The starting design is a nanobody that sits against a DUF3168 domain-containing protein from Alphaproteobacteria, covering an alanine-rich helical patch and nearby loops. All structures and outcomes described here come from a structural model, so they are plausible predictions that no experiment has verified.

Target: MSASPVVALRKAIRAYLLADAAFAAAFGQKLYDEAPHGTEPPYALFAESQLRDWSADLSSGTEQFFTIGVTSTMRGLSEALELAQRIAGLLNEAALVLQDHRLIDLRFLSMETRRDQNGRVARVNLRFRATTEYL

Starting binder: QVQLQESGGGLVQAGGSLRLSCAASGYTSIILSTAWYRQAPGKEREFVAAIDIRDNIYYADSVKGRFTISRDNAKNTVYLQMNSLKPEDTAVYYCAAFARISKAVEPYWGQGTQVTVSS

Residues are numbered sequentially along each chain, not by an antibody scheme. In the binder's CDR2, Y58 lies across target A21, A22 and A25, and A50 meets target A21. In CDR1, S33 hydrogen-bonds to the backbone of target A19. CDR3 places F98 against target L18 and A19, K103 against target V97, and V105 against target A15. The framework also takes part: F47 covers target A24 and A25, Y37 rests on target G28 and Q29, and W109 meets that same Q29.

Every variant edits the best binder so far, called the incumbent. At first, that is the starting design.

Problem: Do L to G at position 32 and Y to R at position 58 make the predicted association less stable?

Solution: Yes, far less stable. In the incumbent, L32 only brushes target A19, while Y58 covers three target alanines. The variant has no reliable pose, so its contacts are unknown. A flexible, charged arginine is probably a poor cover for methyl groups, though glycine may also loosen CDR1.

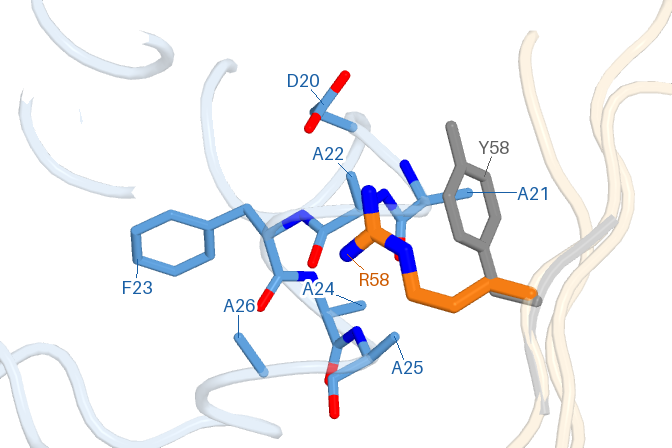
Y to R at position 58, overlaid on the incumbent's pose near target A21, A22 and A25, with the old side chain gray, the new one orange and target residues blue. Each close-up shows one of several predicted models, with close polar atoms joined by dashes; some don't hold up in repeat predictions, and the text doesn't count them.

Problem: Is the variant with A to K at position 50 and Y to P at position 58 expected to bind worse?

Solution: Yes, much worse, and the model cannot place it with confidence. Lysine puts a long, charged chain where a methyl group meets target A21. Proline removes the ring over the alanine patch and restricts the backbone. Either could be responsible.

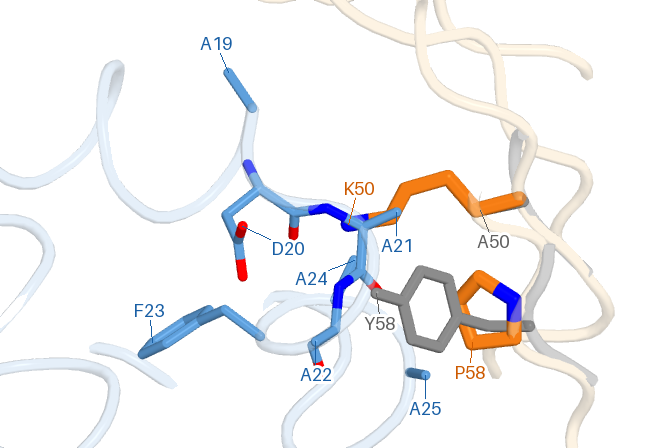
A to K at position 50 and Y to P at position 58, overlaid on the incumbent's pose near target A21, A22 and A25.

Problem: Label V to W at position 105 as gain, loss or neutral for predicted binding.

Solution: A large loss, attributable to this single edit. Valine sits against target A15, whereas the tryptophan variant finds no dependable pose. The likely reading is that a compact side chain fits beside this helix and a bulky indole does not.

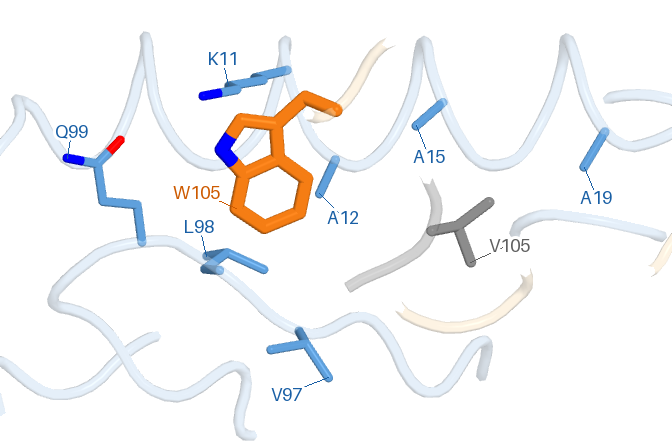
V to W at position 105, overlaid on the incumbent's pose near target A12, A15 and V97.

Problem: Do Y to S at position 58 and V to Y at position 105 destabilize the modelled complex?

Solution: Yes, severely, leaving no trustworthy pose. Serine seems too short to span target A21, A22 and A25, and tyrosine again brings a large ring to the spot facing target A15. Crowding at 105 would agree with the tryptophan result, but these two edits cannot be separated.

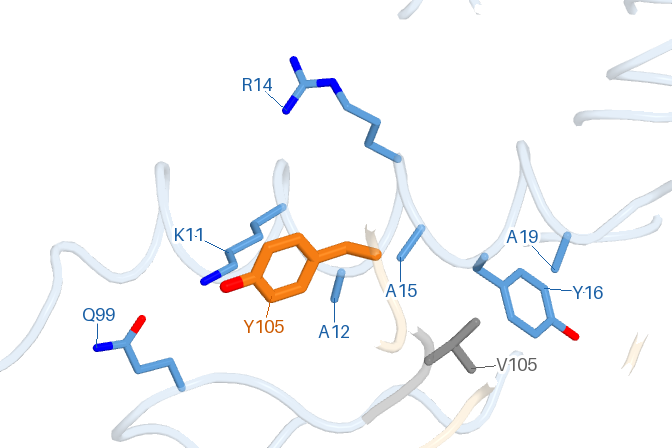
V to Y at position 105, overlaid on the incumbent's pose near target A12, A15 and Y16.

Problem: Is the variant with S to V at position 33 predicted to bind worse?

Solution: No, about equally. The hydrogen bond to the backbone of target A19 disappears, and valine instead nestles against target A19 and A21. Nonpolar contact apparently makes up for the lost bond. With no clear advantage, the edit is not kept.

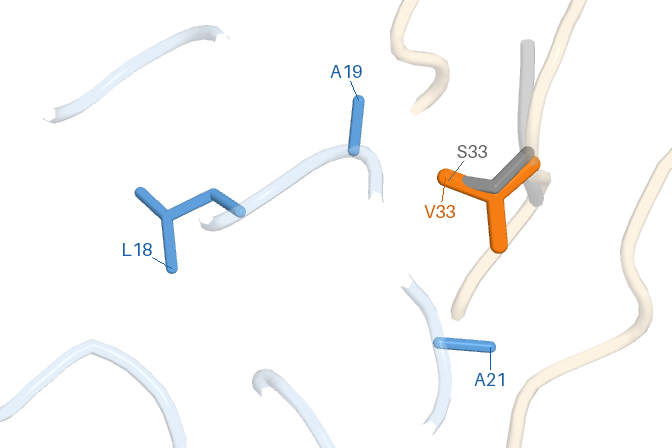
S to V at position 33, beside target L18, A19 and A21.

Problem: Are A to Y at position 50 and R to W at position 100 together a predicted gain, loss or neutral change?

Solution: A large loss, with the binder's placement uncertain. Binder A50 touches target A21, while R100 has no consistent target contact. Tyrosine may not fit the space that alanine occupies, although an effect of tryptophan on CDR3 remains possible.

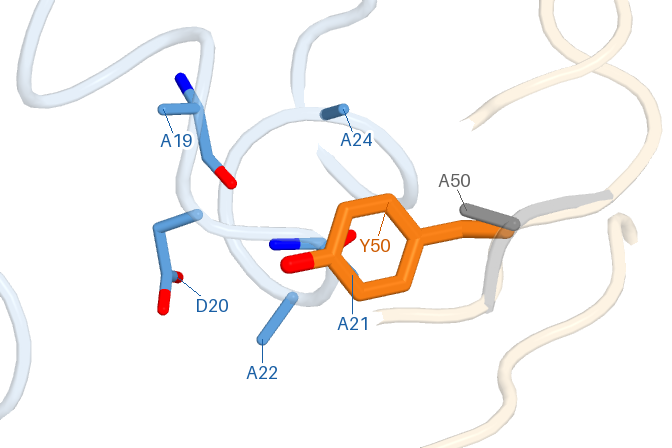
A to Y at position 50, overlaid on the incumbent's pose near target A21 and A24.

Problem: Do L to Y at position 32 and S to G at position 33 make the computed association less stable?

Solution: Yes, by a wide margin, and no convincing pose emerges. Both original residues meet target A19, leucine lightly and serine through its hydrogen bond. Unlike valine, glycine offers no side chain in exchange for that bond. The larger residue at 32 may also contribute.

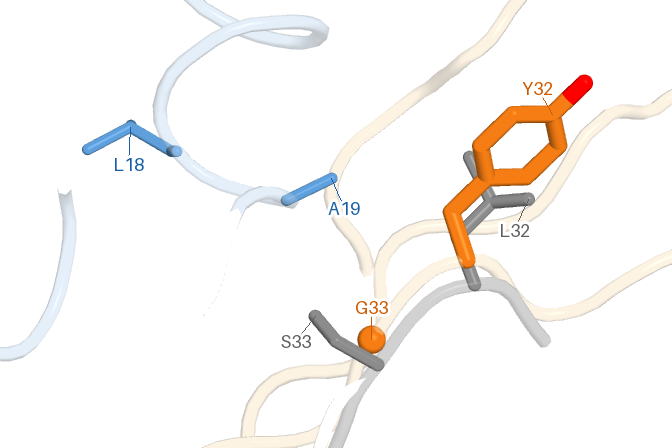
L to Y at position 32 and S to G at position 33, beside target L18 and A19.

Problem: Is the variant with R to Y at position 100 expected to bind worse?

Solution: No, better, and it becomes the incumbent. Neither arginine nor tyrosine holds a lasting contact with the target here, so the contacts do not explain the improvement.

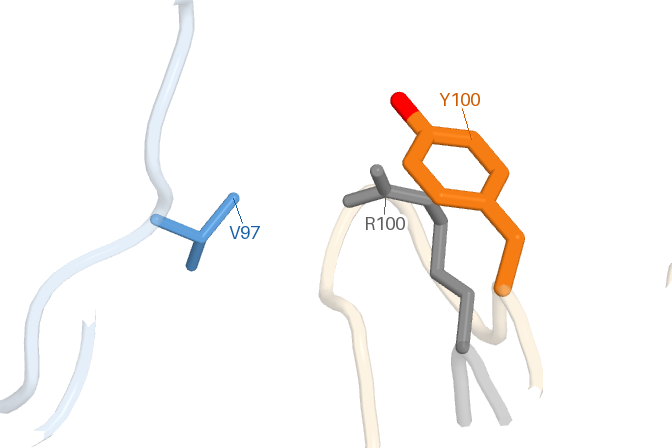
R to Y at position 100, shown with target V97.

Problem: Label D to F at position 52 with Y to G at position 58 as gain, loss or neutral for modelled binding.

Solution: A large loss, without a reliable pose. The incumbent's D52 only grazes target A21. Glycine strips away the side chain covering the alanine patch, and a new ring at 52 apparently cannot stand in for it, or causes trouble of its own.

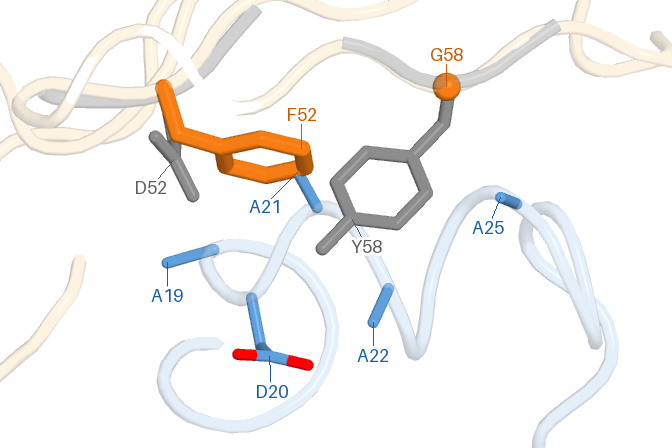
D to F at position 52 and Y to G at position 58, overlaid on the incumbent's pose near target A21, A22 and A25.

Problem: Do Y to W at position 58 and K to I at position 103 weaken the predicted association?

Solution: Yes, greatly, and the new contacts cannot be established. In this incumbent, K103 makes only slight contact with target V97. Tryptophan keeps position 58 aromatic but may be the wrong shape for the target's alanines, while branched isoleucine may disturb CDR3.

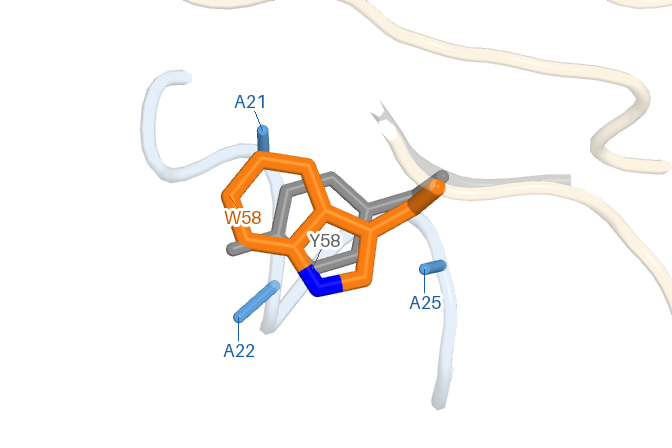
Y to W at position 58, beside target A21, A22 and A25.

Problem: Is the variant with L to I at position 32 and Y to I at position 58 predicted to bind worse?

Solution: Yes, far worse, with no settled placement. The first edit moves a branch in a residue that hardly reaches target A19. The second exchanges a flat ring for a shorter aliphatic group. Hydrophobicity alone may be insufficient at 58, though the edit at 32 could also matter.

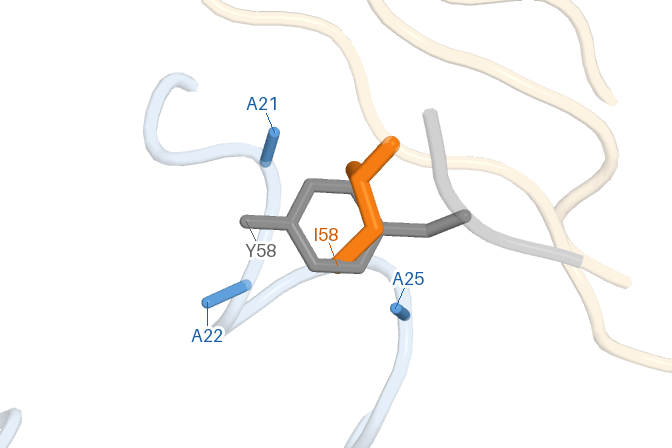
Y to I at position 58, beside target A21, A22 and A25.

Problem: Are D to M at position 52 and Y to F at position 58 a gain, loss or neutral change for computed binding?

Solution: A large loss, again lacking a dependable pose. Phenylalanine keeps the ring and drops only the hydroxyl, for which the incumbent shows no hydrogen bond to the target. Methionine replaces a residue that merely skims target A21. These contacts do not account for so large an effect.

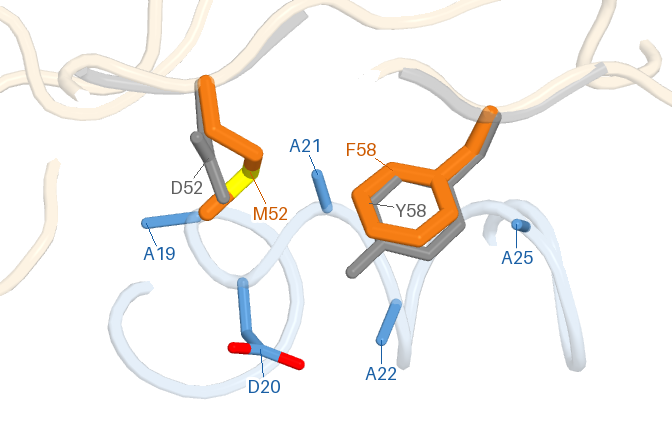
D to M at position 52 and Y to F at position 58, overlaid on the incumbent's pose near target A21, A22 and A25.

Problem: Do F to Y at position 98 and P to E at position 107 make the modelled association less stable?

Solution: No, it becomes more stable, and both edits join Y100 in the incumbent. Y98 retains the ring's contact with target L18 and A19 and adds a hydrogen bond to target Q29. E107 lightly touches target L18 and Q29, where proline has no regular contact. Binder Y37 also gains a hydrogen bond to Q29. A glutamine amide can both donate and accept hydrogen bonds, so engaging this residue plausibly helps, but neither edit is tested alone.

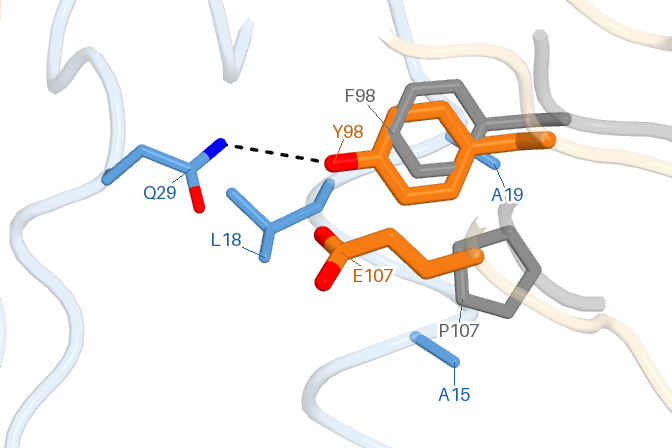
F to Y at position 98 and P to E at position 107, beside target L18, A19 and Q29.

Problem: Is the variant with K to V at position 103 and E to W at position 107 expected to bind worse?

Solution: Yes, much worse, and its pose is unresolved. Both original contacts are faint: K103 with target V97, and E107 with target L18 and Q29. Tryptophan might crowd the hydrogen bonds around Q29, or valine might alter the loop's shape.

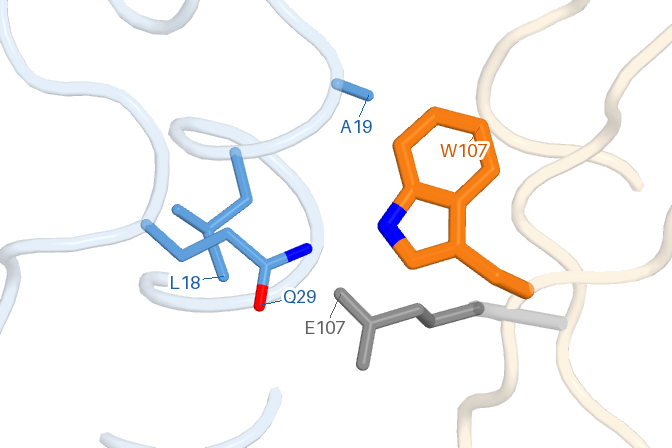
E to W at position 107, beside target L18, A19 and Q29.

Problem: Label Y to L at position 58 with E to D at position 107 as gain, loss or neutral for predicted binding.

Solution: A large loss, with no credible pose to inspect. Leucine lacks the broad face that tyrosine lays on the target's alanines. Aspartate keeps the charge at 107 but has less reach toward target L18 and Q29. The repeated losses involving position 58 make it the likelier cause.

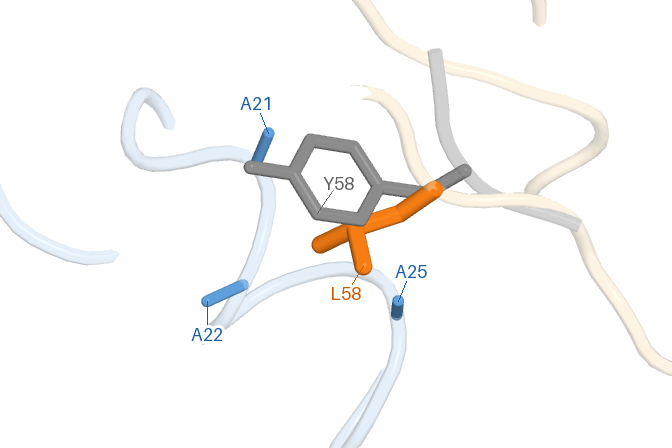
Y to L at position 58, beside target A21, A22 and A25.

Problem: Do Y to R at position 100 and K to G at position 103 destabilize the computed complex?

Solution: No, they stabilize it, and this variant becomes the incumbent. Position 100 still has no persistent target contact, and glycine, like lysine, only grazes target V97, so the contacts offer no explanation. Since tyrosine outperforms arginine at 100 in the earlier setting, glycine's backbone freedom may be what helps, but the pair leaves that unproven.

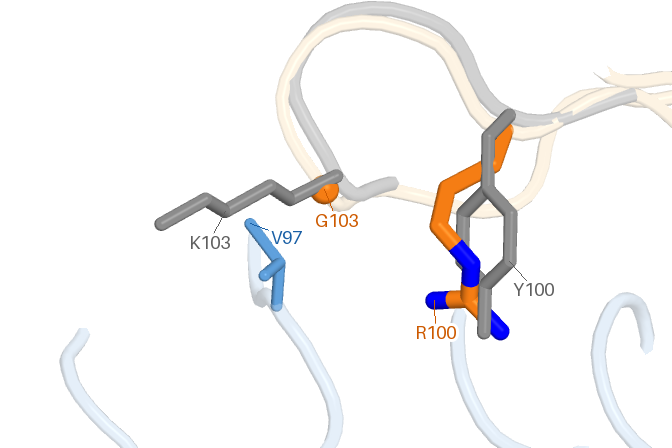
Y to R at position 100 and K to G at position 103, shown with target V97.

Problem: Is the variant with L to Y at position 32 and G to I at position 103 predicted to bind worse?

Solution: Yes, far worse, so the incumbent stays. Binder Y32 brushes target A19 just as leucine does, and I103 makes fuller contact with target V97 than glycine does. More contact therefore need not mean a better design. Isoleucine may strain CDR3, or tyrosine may fit CDR1 poorly.

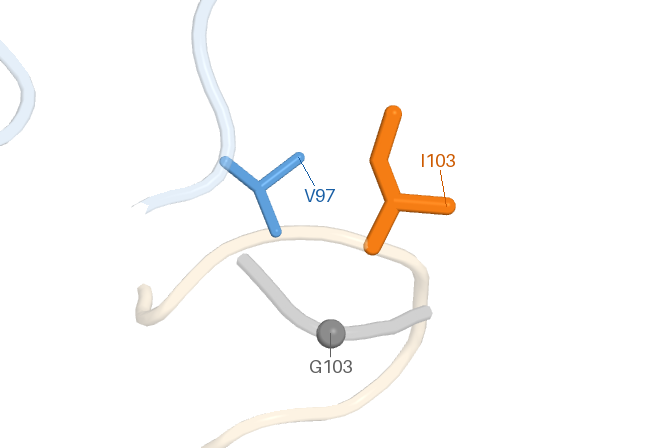
G to I at position 103, beside target V97.

The best design overall carries F to Y at position 98, P to E at position 107 and K to G at position 103, with arginine back at position 100. It is predicted to bind far better than the start, and its interface is modelled with confidence.

Final binder: QVQLQESGGGLVQAGGSLRLSCAASGYTSIILSTAWYRQAPGKEREFVAAIDIRDNIYYADSVKGRFTISRDNAKNTVYLQMNSLKPEDTAVYYCAAYARISGAVEEYWGQGTQVTVSS

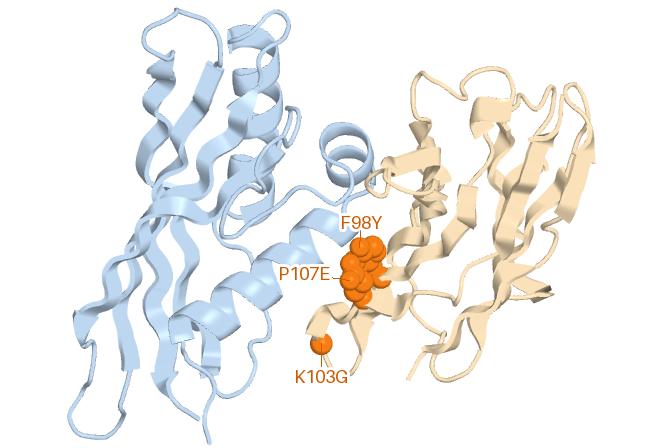
The whole final complex, with the target pale blue, the binder pale orange and side chains that differ from the start as orange spheres.

Against this target, the predictions favor aromatic rings laid over the alanine-rich surface: binder Y58 on target A21, A22 and A25, binder F47 on target A24 and A25, and binder Y98 on target L18 and A19. They also favor polar partners for the adjoining loop. Target Q29 hydrogen-bonds with binder Y37 and Y98 and rests against binder W109, while target K30 forms a salt bridge with binder E44.

Around these contacts, the favored side chains are small. Binder V105 meets target A15, and binder A104, next to G103, meets target V97. Position 33 accepts either serine for a hydrogen bond or valine for nonpolar contact.

The predictions argue most directly against a bulky ring at 105. They also favor keeping Y58, since every variant replacing it fares far worse, although each carries a second edit. With the same caution, they discourage large residues at 50, hydrophobic replacements at 52, changes to L32, isoleucine or valine at 103, and exchanging E107 for tryptophan or aspartate.